User: How does a small protein grip a site that mixes acidic side chains with hydrophobic ones? The target is a DUF1871 family protein from Alphaproteobacteria, and the binder is a 93-residue minibinder.

Target: MTVNFRSVRAILWRDWDPIGCGVPEDEYDDYVPPVVAMLTQGKTRADVADYLRVTAAETIACPVSEEKLALVLDKLFALKGTNA

Starting binder: GRIIRALQEMRDRMLELARRFLSEEDAEEVAIGFQQRAARVLGARGWPSESEELEAAAEELLELGERTERRHPRVVERAGPRRVIRILAEALQ

Expert: It has to cover nonpolar surface without leaving polar groups stranded. Here that surface includes the target's loop residues Ile19, Val23 and Ala61, alongside helical Glu27 and Ile60. All structures and binding effects that follow are model predictions, not experimental findings.

User: The first step is I4M. In binder helix 1, Ile4 packs against target Ile19, Glu27, Tyr28, Tyr31 and Ile60. True or false: the variant is predicted to bind less tightly.

Expert: True. Met4 keeps a backbone hydrogen bond to Glu27, but packs only against target Thr59 and Ile60. Branched isoleucine probably fills this spot better than flexible methionine. The starting sequence remains the working design.

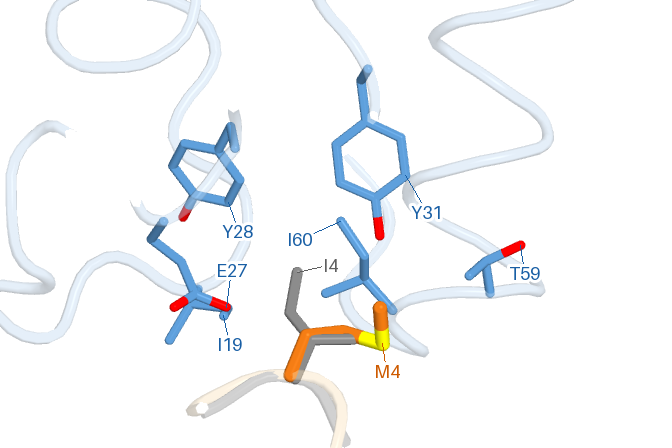
I4M with target Ile19, Glu27, Tyr28, Tyr31, Thr59 and Ile60, showing the old side chain in gray, the new in orange and the target in blue. Each close-up shows one of several predicted models, with close polar atoms joined by dashes; the text counts only contacts that most of the models share.

User: E16R reverses a helix 1 charge that has no stable target contact. Is the predicted effect on affinity positive, negative or null?

Expert: Essentially null. Arg16 finds no partner on the target either, so Glu16 stays.

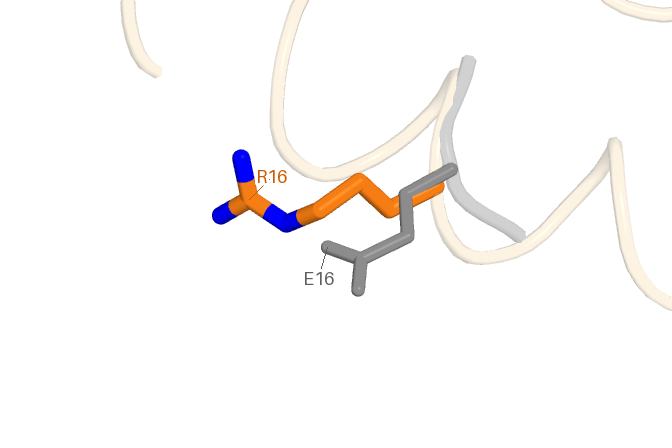
E16R, with no target residue near enough to draw.

User: In helix 1, Ile3 lies against target Val23, Pro24 and Glu27, and Arg11 against Ala61. What is the computed binding outcome of I3S+R11T?

Expert: A large reduction, with no reliable placement of the binder. Shorter, polar side chains may leave both patches uncovered, though either mutation could be responsible. Neither is kept.

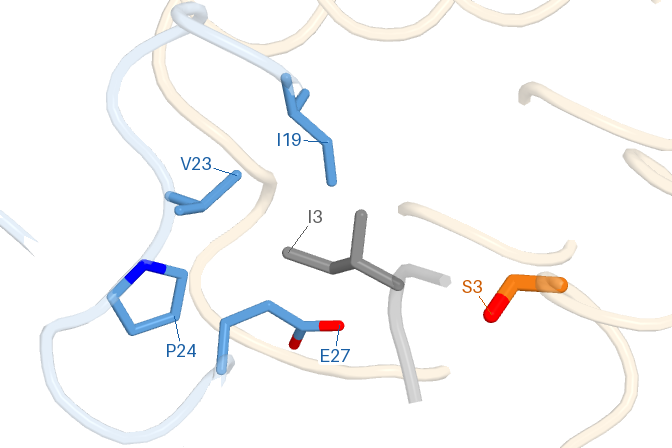
I3S overlaid on the earlier design's pose, with target Ile19, Val23, Pro24 and Glu27.

User: Ala39 in helix 2 grazes target Ile19 and Cys21. Loop residue Trp47 covers target Cys21 and Val23 and hydrogen-bonds to the Cys21 backbone. Is A39V+W47S a predicted improvement?

Expert: No, a long step backward, and the binding pose becomes uncertain. Serine lacks tryptophan's broad ring and reach, while valine might crowd the target loop. Their effects cannot be separated, and both are dropped.

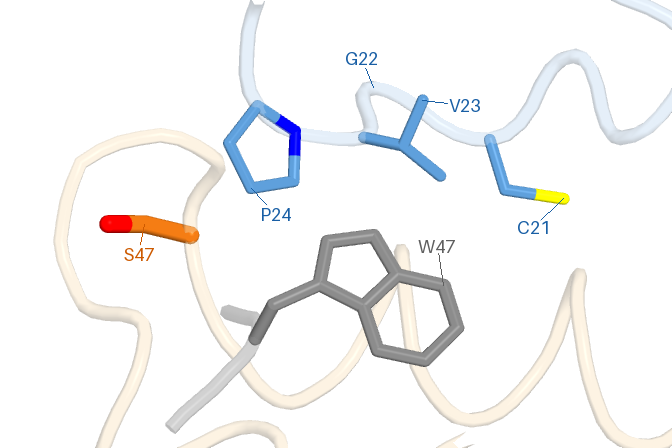
W47S overlaid on the earlier design's pose, with target Cys21, Gly22, Val23 and Pro24.

User: Arg71, in helix 3, makes no lasting target contact. Does R71E tighten or loosen the modelled complex?

Expert: Neither, to any clear degree. Glu71 also stays out of the interface, and the working design is unchanged.

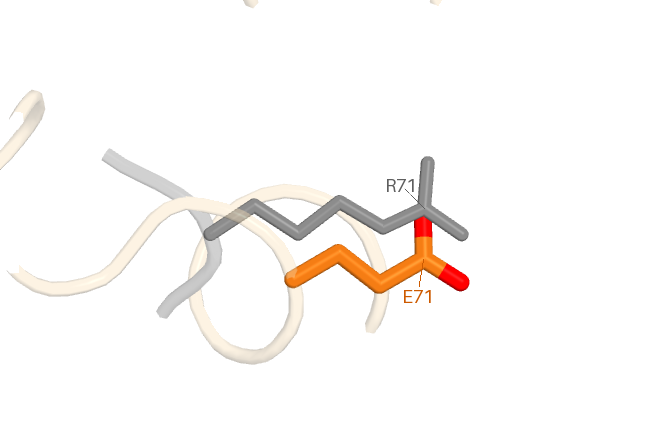
R71E, with no target residue in drawing range.

User: Ser51, also in helix 3, has no steady contact with the target. True or false: S51D is predicted to bind less tightly than the working design.

Expert: False; it is predicted to bind more tightly, and S51D is carried forward. Asp51 gains no steady contact, so the interface does not explain this. An effect on the binder's own helix is possible.

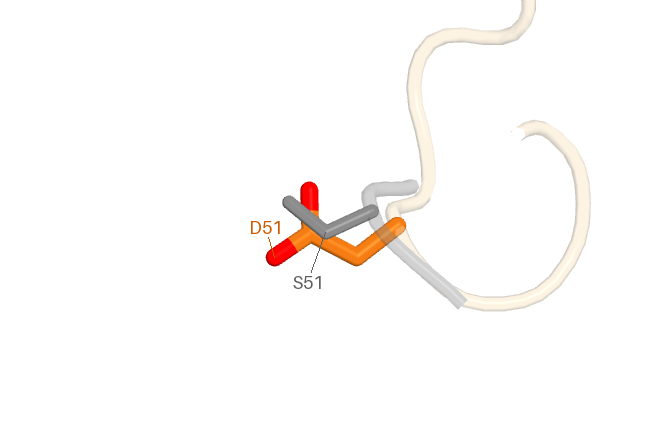
S51D, with no target residue close enough to show.

User: In helix 1, Arg2 brushes target Glu27, and Leu7 lightly touches Ile19. Is the predicted effect of R2H+L7F positive, negative or null?

Expert: Strongly negative, with no trustworthy pose, so both are discarded. Phenylalanine may be too bulky beside Ile19, but the histidine could also contribute.

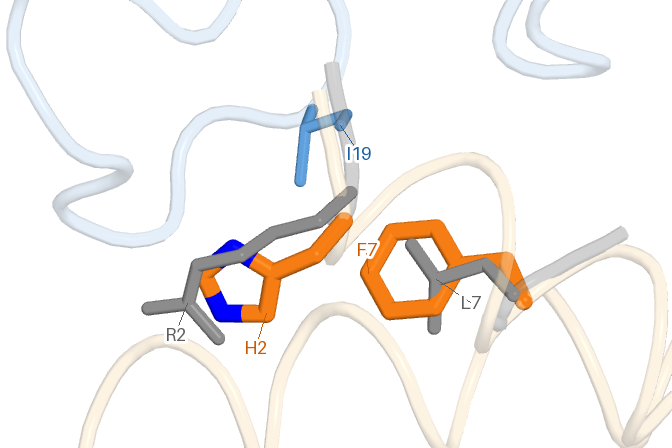
L7F and R2H with target Ile19.

User: L7N changes that same leucine beside target Ile19 on its own. What binding outcome is expected?

Expert: A large reduction, again without a dependable pose. Leu7 stays. Since asparagine is similar in size but polar, this position probably needs leucine's nonpolar shape, for the interface or the binder's own packing.

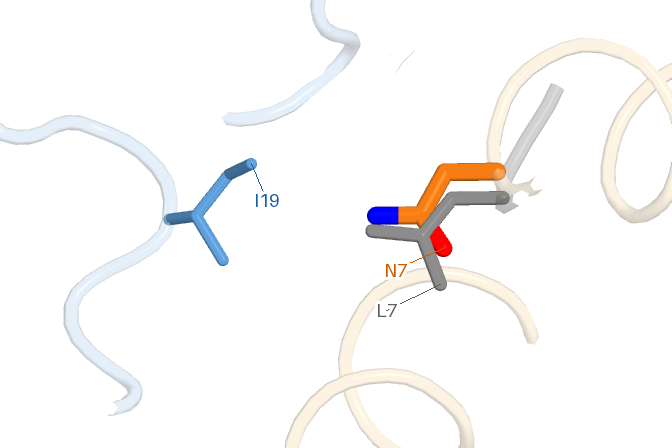
L7N with target Ile19.

User: I3V+G43A alters Ile3, on target Val23, Pro24 and Glu27, and helix 2's Gly43, which skims Cys21. Is it a predicted improvement?

Expert: No, it fares far worse, and the model cannot place it with confidence. Removing a carbon at position 3 could leave a gap, and adding one at 43 could cause crowding. Either might be responsible, and neither is adopted.

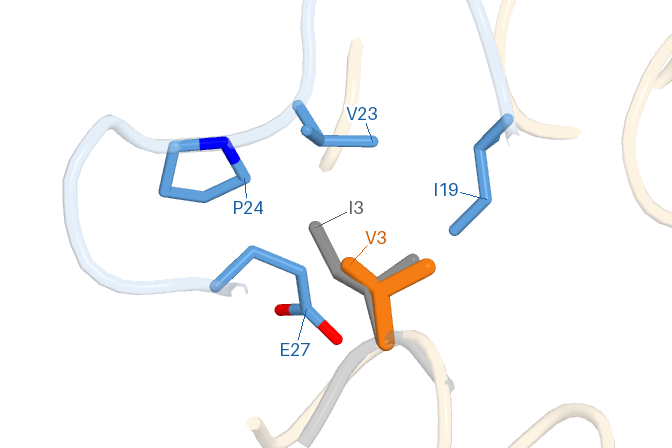
I3V with target Ile19, Val23, Pro24 and Glu27.

User: Glu69 in helix 3 has no persistent target contact. In the model, does E69L tighten or loosen the complex?

Expert: It tightens it, and E69L joins S51D in the working design. Leu69 is not part of the interface either. Leucine might steady the binder's fold, but the contacts offer no explanation.

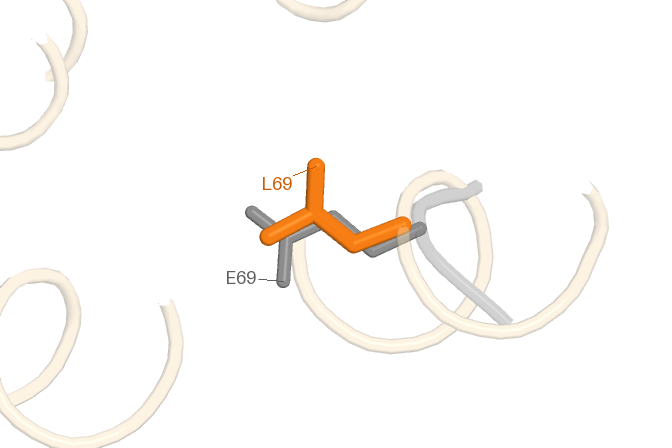
E69L, with no target residue near enough to appear.

User: Arg2 brushes target Glu27, and Ile32 in helix 2 rests on Ala61. True or false: R2E+I32V is predicted to bind less tightly.

Expert: False; predicted binding is roughly equal, and the pair is not retained. Glu2 still brushes Glu27, and Val32 still rests on Ala61. Binder Arg5 gains a salt bridge to target Asp30, while binder Arg40 loses its packing on Cys21. These shifts may offset each other.

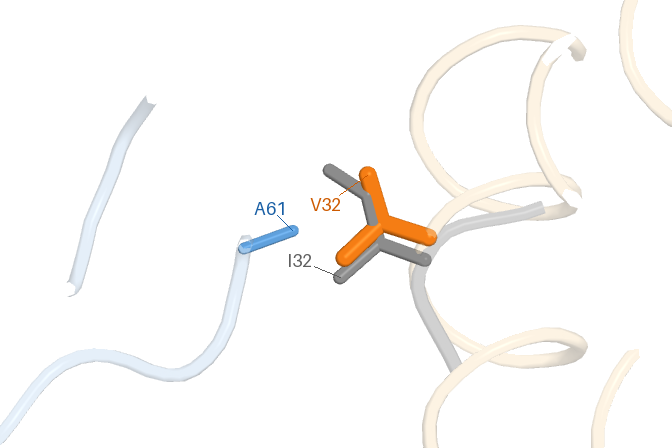
I32V with target Ala61.

User: Gly1, at the binder's N-terminus, hydrogen-bonds through its backbone to target Glu27. Is the computed effect of G1K positive, negative or null?

Expert: Negative, so Gly1 stays. Lys1 preserves that bonding, packs against Glu27 and adds a salt bridge to target Asp26, so the contacts do not account for the loss. Perhaps an exposed ion pair cannot repay the cost of desolvating and restraining lysine.

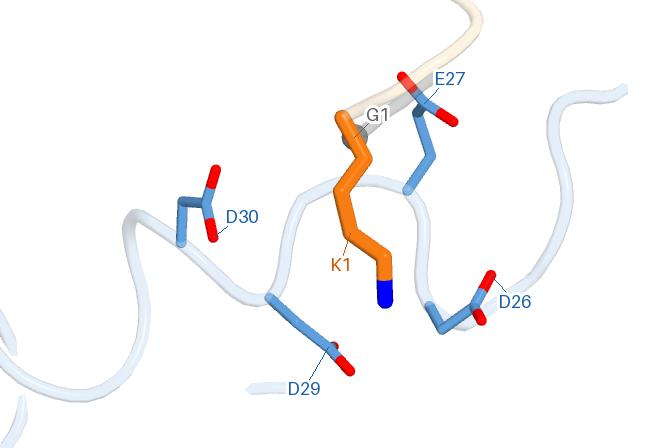
G1K with target Asp26, Glu27, Asp29 and Asp30.

User: I3W replaces the isoleucine lying on target Val23, Pro24 and Glu27. What is the predicted binding outcome?

Expert: A large reduction, with no settled pose, and Ile3 remains. Tryptophan is probably too big. Together with the serine and valine variants, this suggests a close fit for isoleucine, although only this step changes position 3 alone.

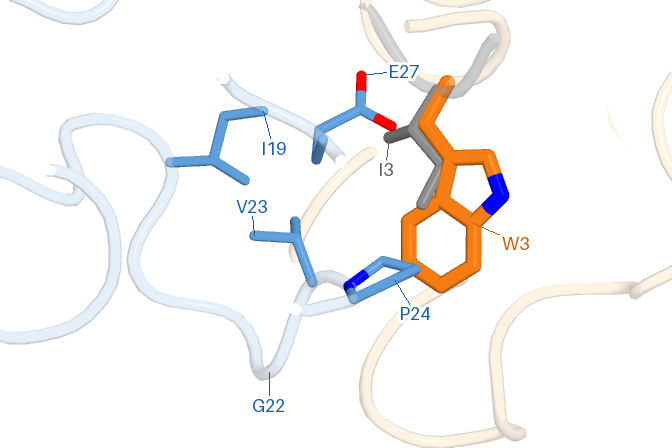
I3W with target Ile19, Gly22, Val23, Pro24 and Glu27.

User: Binder Asp12 in helix 1 and Glu28 in helix 2 both lack steady target contacts. Is D12E+E28R a predicted improvement?

Expert: Yes, and both enter the working design. Neither new residue engages the target steadily, so the cause is unclear. Glutamate suits helices better than aspartate, and arginine might complement the acidic target from a distance, but neither mutation can be credited alone.

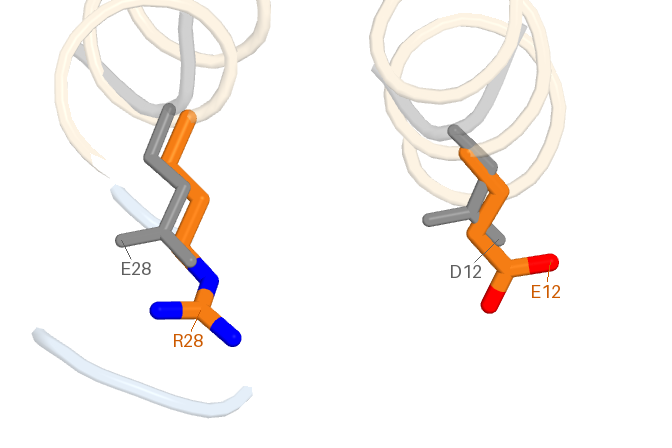
D12E and E28R, with no target residue within drawing distance.

User: Glu90, in helix 5, has no stable contact with the target. Does E90R tighten or loosen the modelled complex?

Expert: Neither; it is about the same, and Glu90 stays. Arg90 makes no steady contact. As with E16R, simply adding positive charge brings no predicted benefit.

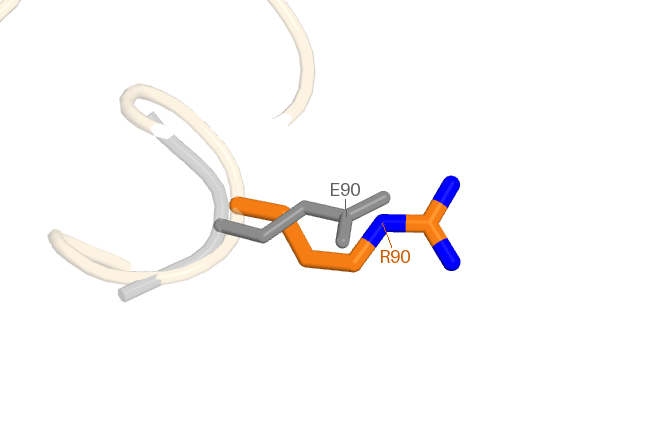
E90R, with no target residue close enough to draw.

User: Arg11 now hydrogen-bonds to the backbone of target Thr59, and both it and Ile32 pack on Ala61. True or false: R11K+I32L is predicted to bind less tightly.

Expert: True, and the pair is set aside. Lys11 and Leu32 only graze Ala61. The Thr59 bond disappears, as does the bond from binder Gln36 to the Ala61 backbone. Arginine's reach and the branching shared by isoleucine and valine may both matter, but their shares are unresolved.

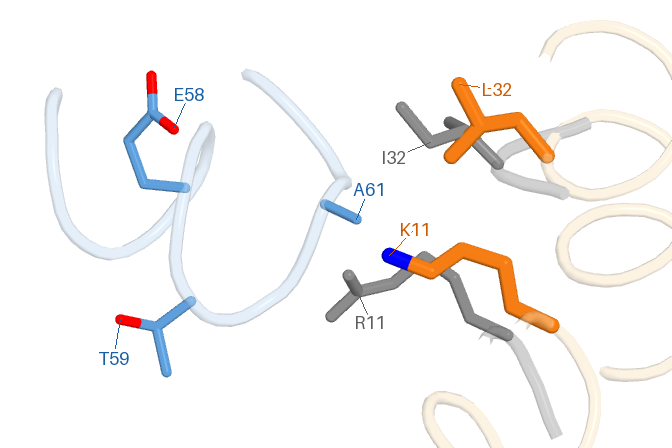
R11K and I32L with target Glu58, Thr59 and Ala61.

User: Which design comes out best overall, and what does this target want?

Expert: The best carries D12E+E28R+S51D+E69L. It is predicted to bind far better than the start, with a confidently modelled interface, although none of these mutations makes a steady target contact.

Final binder: GRIIRALQEMRERMLELARRFLSEEDAREVAIGFQQRAARVLGARGWPSEDEELEAAAEELLELGERTLRRHPRVVERAGPRRVIRILAEALQ

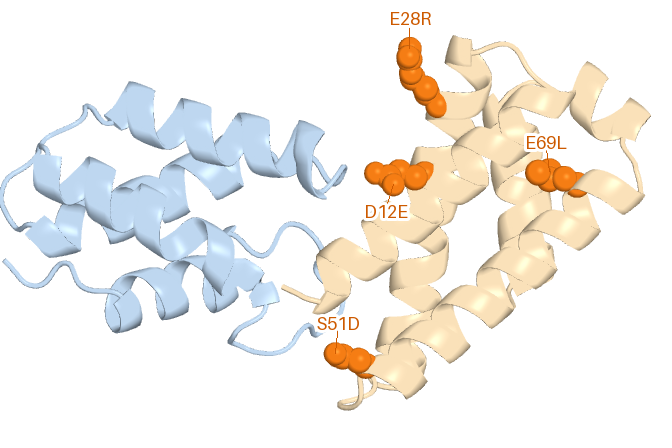
The final complex, with the target pale blue, the binder pale orange and the side chains that differ from the start as orange spheres.

The predictions favor closely fitted aliphatic side chains on helix 1: Ile3 on target Val23 and Pro24, Ile4 among Ile19, Tyr28, Tyr31 and Ile60, and Leu7 by Ile19. They favor glycine at position 1, whose backbone joins those of Ile3 and Ile4 in bonding to target Glu27.

Around them, binder Gln8 and Arg11 hydrogen-bond to the target backbone at Thr59, Gln35 at Ile60, Gln36 at Ala61, and Trp47 at Cys21. Trp47 also covers Val23, and branched Ile32 covers Ala61. The glutamines are never varied, and the evidence for Arg11, Ile32 and Trp47 comes from paired mutations.

The predictions argue against bulk at position 3, methionine at 4, a polar residue at 7, and assuming that an extra salt bridge will help. They favor preserving this interface and seeking gains elsewhere in the binder's helices.